Designing a minibinder against a DUF4398 domain

The binder covers a mostly helical surface of a DUF4398 domain-containing protein from a candidate division NC10 bacterium, where aromatic side chains lie among charged and polar ones. The effect of every substitution is deduced from a predicted complex, so structures and outcomes alike are computed, not measured.

Target sequence: MGPAMTEEERAKKTAHLENSRTLGEQAYDDMYEKAHSPSAATACYNNAKEAFYAAINAANELGLTDEARRLEARLQHIKAVFRNQFP

Starting binder, 85 residues: GSKNRKVFLEESKIPKNLKELKVVKVNAKVILDGKEYDLSVIVVNDNGVLKARIKAPPPEEYSEEVLKKLKEAVQEAVSEYLKRQ

Folding the sequences together gives this model.
């Protein structure tokens, strides 16, 4: 995040962070709903990862180091779930 | 583990006619190494074998080691339920 970021730009990036986190959580939930289909569950998992990467990137651009760390820990949990419980 | 573990699975939510079962969500309580875990469990019918996927309620995360142990405990309980059918 640079000193040139306006309050409006910061607010927009914050909304993007929140939307990305929400999409990531929704995809993770969908992964379980699609557990009967390995390919569908894997697609949901990949969508969750992409959304969390976007959220982490947004948090870093905003200088929200603690939030980025929490999002990374959440992503690691989701990866562990997929690795140990899914195809 | 060989440690004390106990599983209380909400078996009433699992359909008795397993041919109709694709995916069902049930609650479970697991006591593992003296600690109590309240879990959501997704039970999937995979060609007559019931497989468990555990989902911890937010906002917690489990270590991979704990996650494995909880999944094993719940899977055993689901398998025992199937044997009784």

The binder's strands lie against target Y32, A35, H36, Q85 and F86, while its helix reaches A80, R83, N84 and Q85. Each design makes substitutions in the baseline, the best binder so far, and is compared with it. Substitutions carry forward only where stated.

Problem: In the binder's fourth strand, A52 grazes target Q85, while R53 meets Y32, Q85 and F86 and hydrogen-bonds to the Q85 backbone. What does A52L/R53A do?

Solution: It brings a large predicted loss, with no reliable placement of the binder. Removing arginine's contacts is a plausible cause, though leucine may contribute.

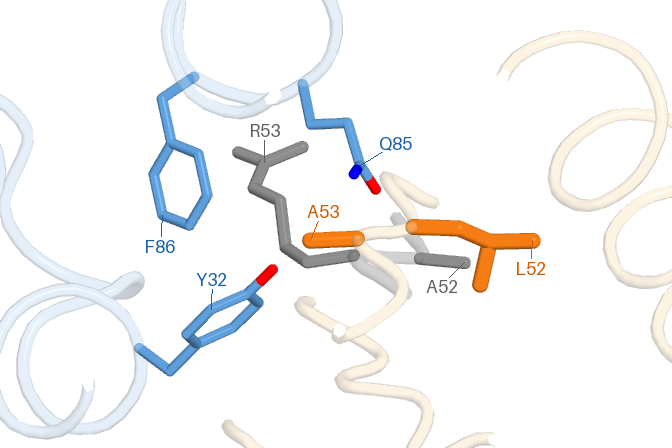
A52L/R53A beside target Y32, Q85 and F86, with old side chains gray, new ones orange and target residues blue. Throughout, dashed lines are the polar contacts of just the one model drawn; some don't hold up in repeat predictions, and the text doesn't count them.

Problem: Strand residue I54 forms backbone hydrogen bonds with target Y32 and Q85, and loop residue Y62 has no steady partner. How does I54F/Y62W fare?

Solution: It is predicted to diminish binding. F54 adds contact with target Q85 and W62 reaches H77, but binder E64 loses A80 and N84, which may outweigh the additions.

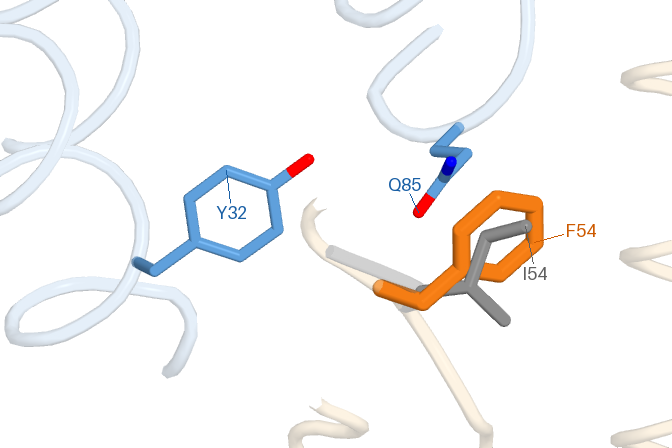
I54F beside target Y32 and Q85.

Problem: R53 lies against target Y32, Q85 and F86. In the binder's helix, L67 brushes target A80 and V81, and K71 meets Q85. What follows from R53L/L67Y/K71E?

Solution: The design is predicted to be severely damaging, and no dependable complex emerges. Lost hydrogen bonding, added bulk or reversed charge could each be responsible.

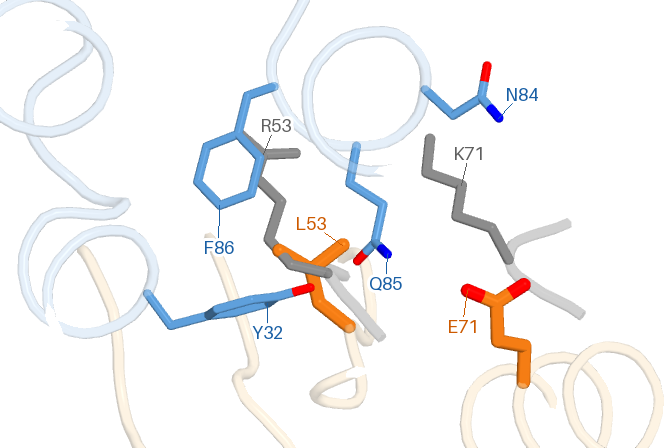
R53L/K71E beside target Y32, N84, Q85 and F86.

Problem: K25, in the binder's second strand, has no steady target contact. Does K25Q matter?

Solution: The predicted loss is large, leaving the binder's placement uncertain. The baseline's contacts do not explain this.

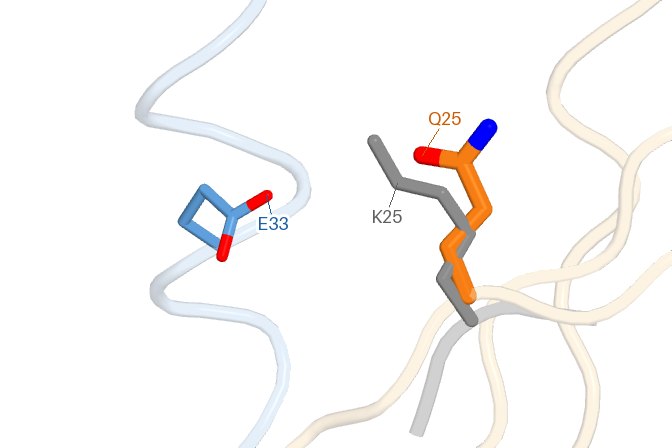
K25Q beside target E33.

Problem: I42, in the third strand, rests against target Y32, while loop residue E61 lacks a steady partner. What about I42T/E61H?

Solution: This pair is predicted to diminish binding sharply, with no convincing arrangement of the chains. Smaller, more polar threonine may cover the tyrosine poorly, but its effect is not isolated.

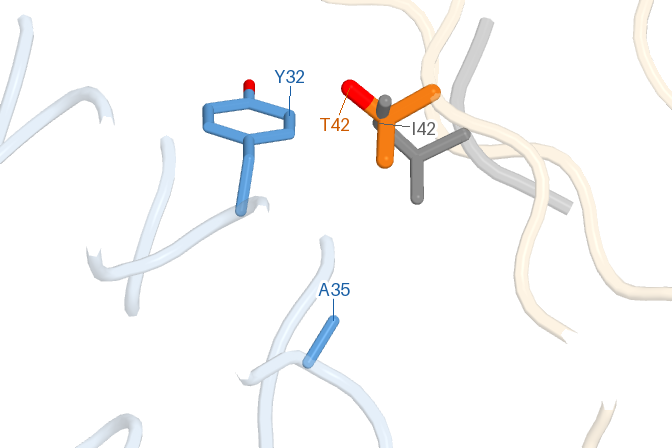
I42T beside target Y32 and A35.

Problem: Loop residue E60 skims target R74, binder E61 has no steady partner, and helix residue K68 grazes target N84. How does E60Y/E61R/K68A compare?

Solution: The result is a predicted loss. Y60 brushes target R74 and H77, R61 meets A73, and A68 makes no lasting contact. Removing negative charge near target R74 may be unfavorable.

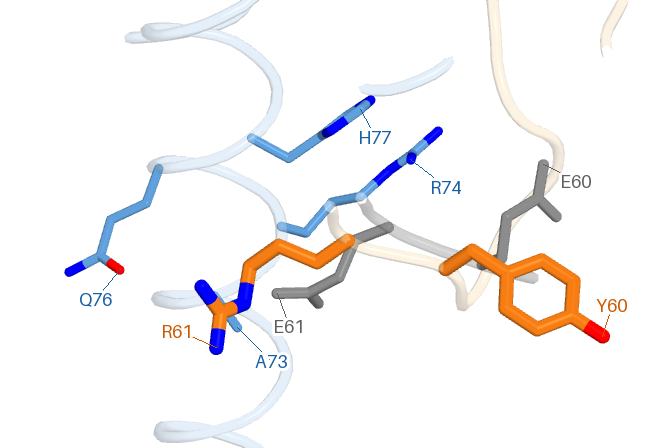
E60Y/E61R beside target A73, R74, Q76 and H77.

Problem: Strand residue V44 sits against target A35 and H36, while loop residues L21 and P58 make no steady contact. What does L21G/V44F/P58K do?

Solution: It is predicted to boost binding and becomes the baseline. F44 keeps valine's partners, G21 grazes target H36, and K58 has no steady partner. The larger ring may cover the patch better, though no single substitution can be credited.

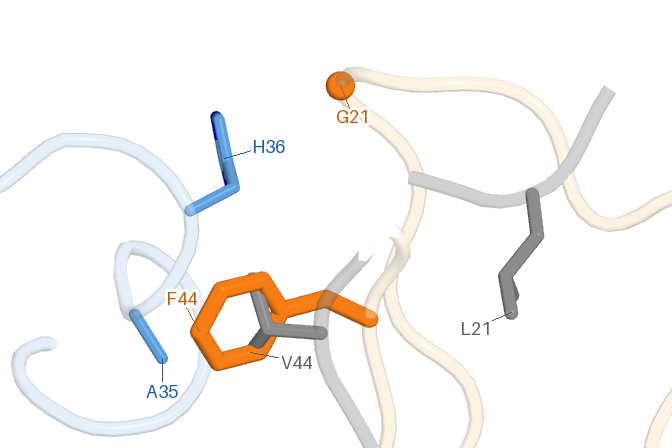
L21G/V44F beside target A35 and H36.

Problem: I54 holds target Y32 and Q85 through its backbone. What happens with I54L?

Solution: The substitution is predicted to be damaging, although leucine keeps those bonds and adds contact with Q85. Isoleucine, branched close to the backbone, may support the strand better.

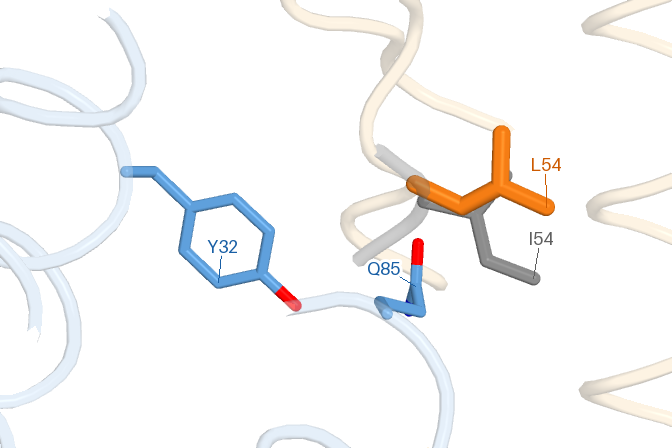
I54L beside target Y32 and Q85.

Problem: G21 and A52 lightly touch target H36 and Q85, respectively. Helix residue E64 contacts target A80, forms a salt bridge with R83 and hydrogen-bonds to N84. How does G21N/A52L/E64Y fare?

Solution: A loss is predicted. N21 and L52 remain peripheral, while Y64 retains only A80, suggesting that glutamate's polar interactions are missed in this combination.

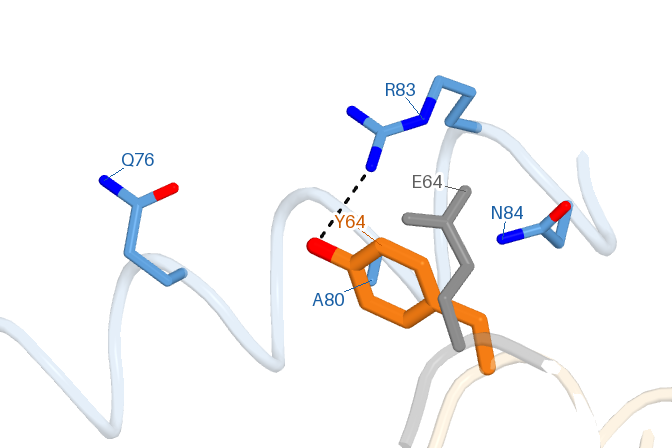
E64Y beside target Q76, A80, R83 and N84.

Problem: R53 hydrogen-bonds to the target Q85 backbone, and binder L67 now rests against target A80 and V81. What comes of R53H/L67F?

Solution: It is predicted to diminish binding. H53 keeps arginine's neighbors and adds target A35 but drops the hydrogen bond, while F67 shifts to target V81 and Q85. Either change could be costly.

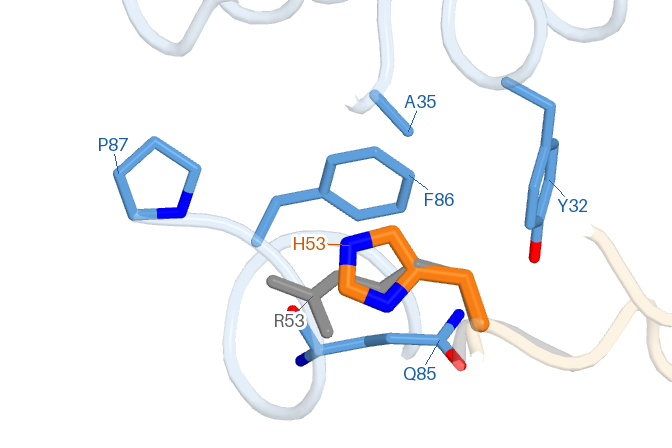
R53H beside target Y32, A35, Q85, F86 and P87.

Problem: Binder E64 engages target A80, R83 and N84, and nearby L67 meets A80 and V81. What does E64N/L67M do?

Solution: The pair is predicted to be tolerated, with essentially no change, and the baseline stays. Both new side chains merely skim the target, so the E64 salt bridge appears dispensable here.

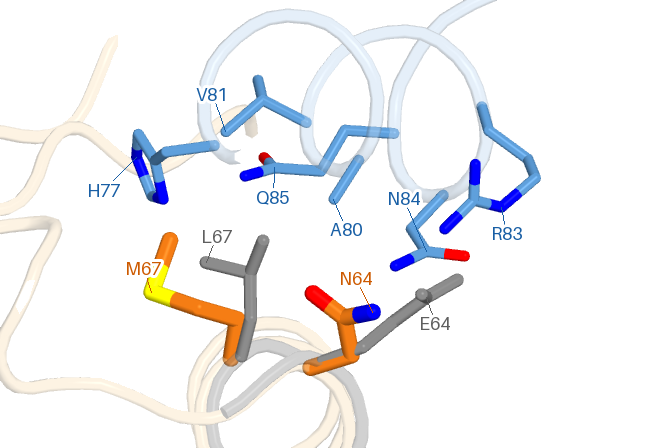
E64N/L67M beside target H77, A80, V81, R83, N84 and Q85.

Problem: R53 spans target Y32, Q85 and F86. What happens with R53T alone?

Solution: There is a predicted loss. Threonine touches the same residues but makes no hydrogen bond to the Q85 backbone, which suggests that arginine's long reach and polar tip matter.

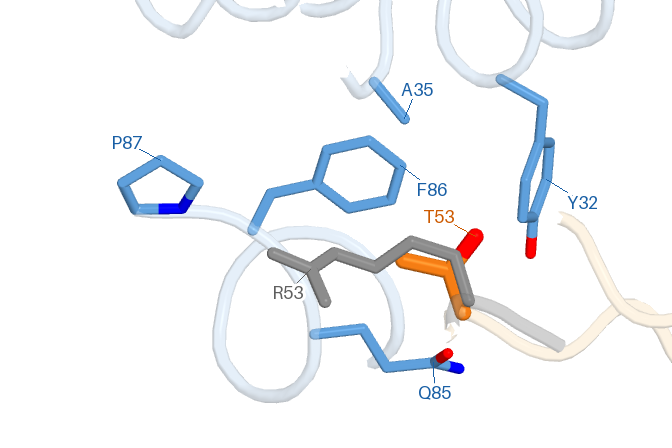
R53T beside target Y32, A35, Q85, F86 and P87.

Problem: Strand residue R53 and helix residue K71 both contact target Q85. How does R53W/K71H fare?

Solution: It is predicted to be strongly damaging. Yet W53 keeps the hydrogen bond and adds target M31 and A35, while H71 still meets Q85. The contacts offer no explanation, though lost positive charge might.

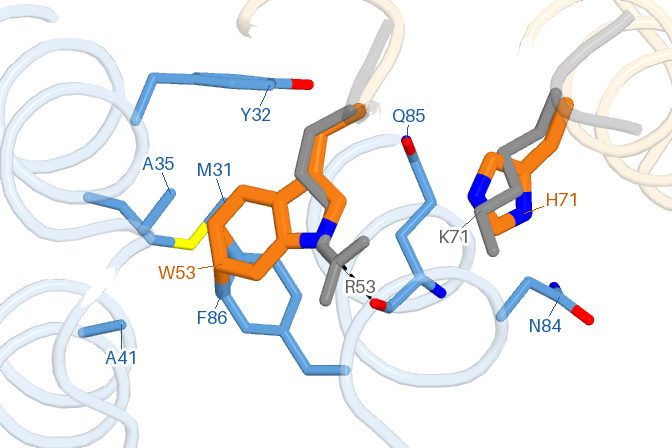
R53W/K71H beside target M31, Y32, A35, A41, N84, Q85 and F86.

Problem: Neither loop residue E60 nor helix residue L82 steadily touches the target in this baseline. What follows from E60K/L82E?

Solution: A predicted gain makes this the new baseline. K60 only brushes target R74 and H77, and E82 has no steady partner. However, binder E61 now lies against R74 and H77, and the Y62 backbone hydrogen-bonds to H77, so the benefit may come from a better-seated loop.

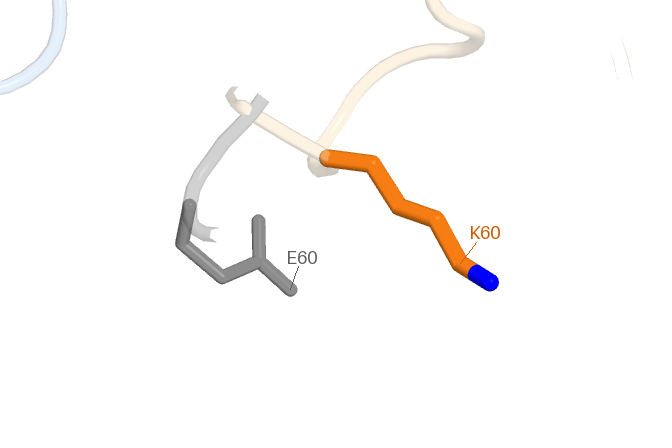
E60K, with the old binder laid onto the new pose and no target residue close enough to draw.

Problem: Strand residue I42 leans on target Y32. What does I42Y do?

Solution: It is predicted to be advantageous and is carried forward. Y42 keeps the same partner, and binder E64 regains contact with target A80. An aromatic ring probably offers Y32 a broader surface.

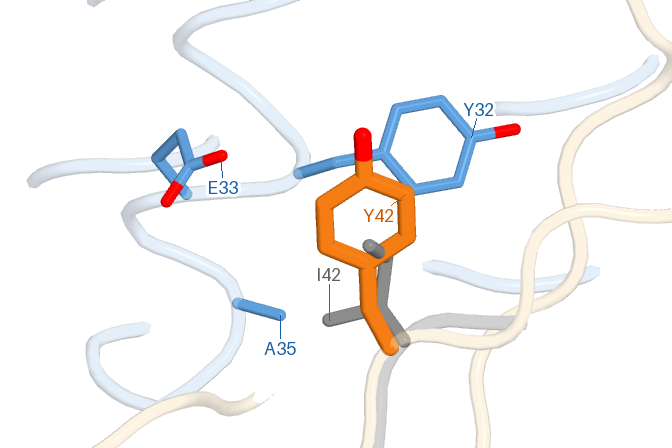
I42Y beside target Y32, E33 and A35.

Problem: F44 covers target A35 and H36, I54 bonds to Y32 and Q85, and E61 now forms a salt bridge with R74. What about F44M/I54Y/E61D?

Solution: A large loss is predicted. Each new residue keeps those partners, but binder V23 loses target H36, R53 lies less closely against Q85, and K58 loses a salt bridge it has acquired with target E25. Altered side-chain shapes may shift the wider fit.

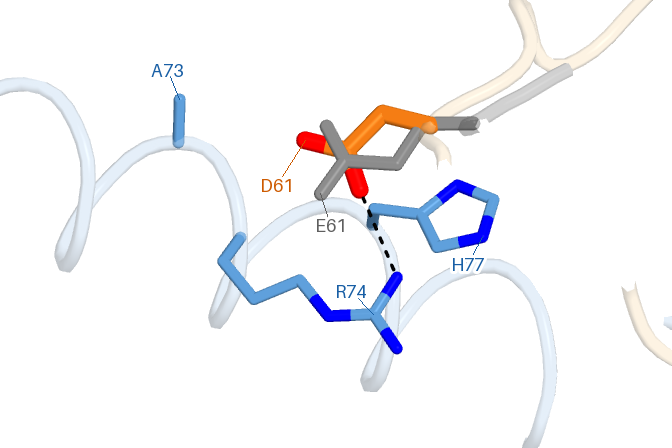
E61D beside target A73, R74 and H77.

Problem: Strand residues Y42, I54 and K55 all engage target Y32, and K55 also forms a salt bridge with D29. How does Y42M/I54S/K55N compare?

Solution: It is predicted to diminish binding greatly, and the binder finds no trustworthy position. The substitutions plausibly strip both cover from Y32 and charge pairing from D29.

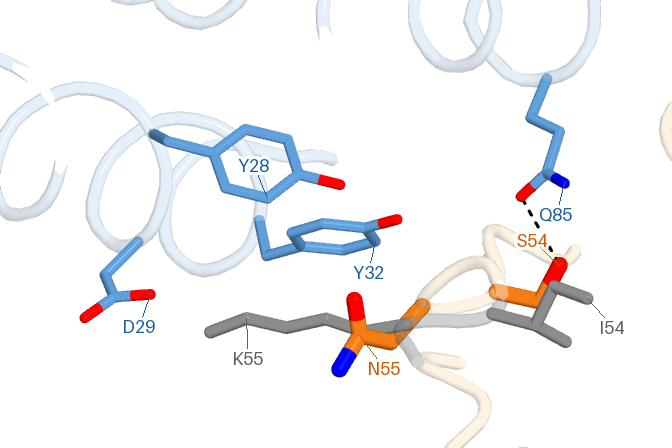
I54S/K55N beside target Y28, D29, Y32 and Q85.

Problem: Loop residue K60 lightly touches target R74 and H77. Does K60R matter?

Solution: Predicted binding is about the same, so the baseline stays. Arginine makes no steady contact, consistent with a peripheral position that accepts either positive side chain.

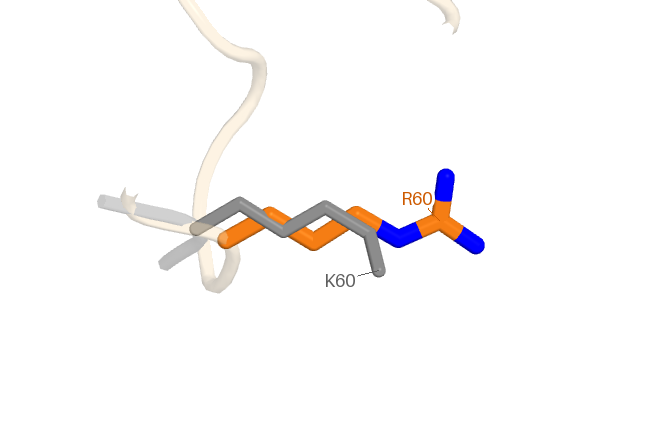
K60R, with no target residue close enough to draw.

Problem: F44 meets target A35 and H36, Y62 grazes H77, and E64 engages A80, R83 and N84. What does F44L/Y62R/E64D do?

Solution: The combination is predicted to be heavily damaging. L44 loses H36, R62 has no steady partner, and D64 only skims A80 and R83. Shorter side chains at 44 and 64 may loosen separate parts of the interface together.

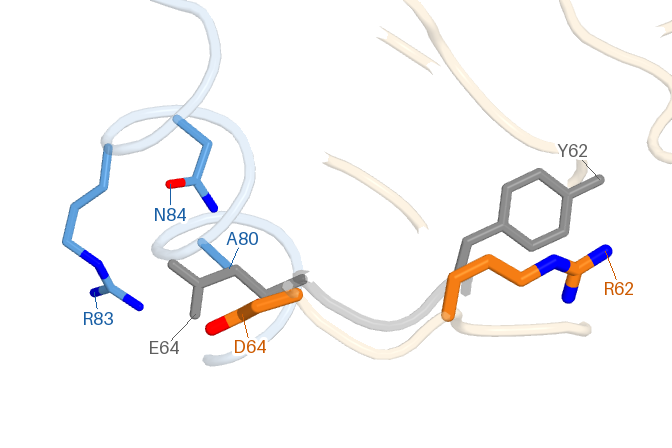
Y62R/E64D beside target A80, R83 and N84.

The best design overall carries L21G/I42Y/V44F/P58K/E60K/L82E. It shows a large predicted gain over the start and a confidently modelled interface.

Final sequence: GSKNRKVFLEESKIPKNLKEGKVVKVNAKVILDGKEYDLSVYVFNDNGVLKARIKAPKPKEYSEEVLKKLKEAVQEAVSEYEKRQ

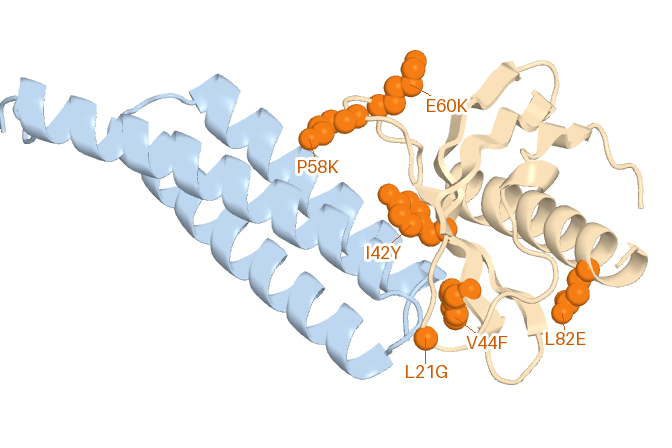
The whole final complex, with the target pale blue, the binder pale orange and side chains that differ from the start as orange spheres.

The predictions favor a binder whose strands gather around target Y32. That means tyrosine at binder position 42, arginine at 53 reaching the target Q85 backbone, isoleucine at 54 with its backbone hydrogen bonds, and lysine at 55 paired with target D29. Phenylalanine at 44 appears to suit target A35 and H36, although positions 44 and 55 are varied only alongside others.

Around this center, the favored design matches charges: binder K58 with target E25, E61 with R74, and E64 with R83, though the last pairing appears replaceable. Position 60 accepts lysine or arginine. The predictions argue against replacing binder R53, I54 or K25, against shrinking the aromatic side chains at 42 and 44, and against assuming that a bulkier residue helps simply because it touches more of the target.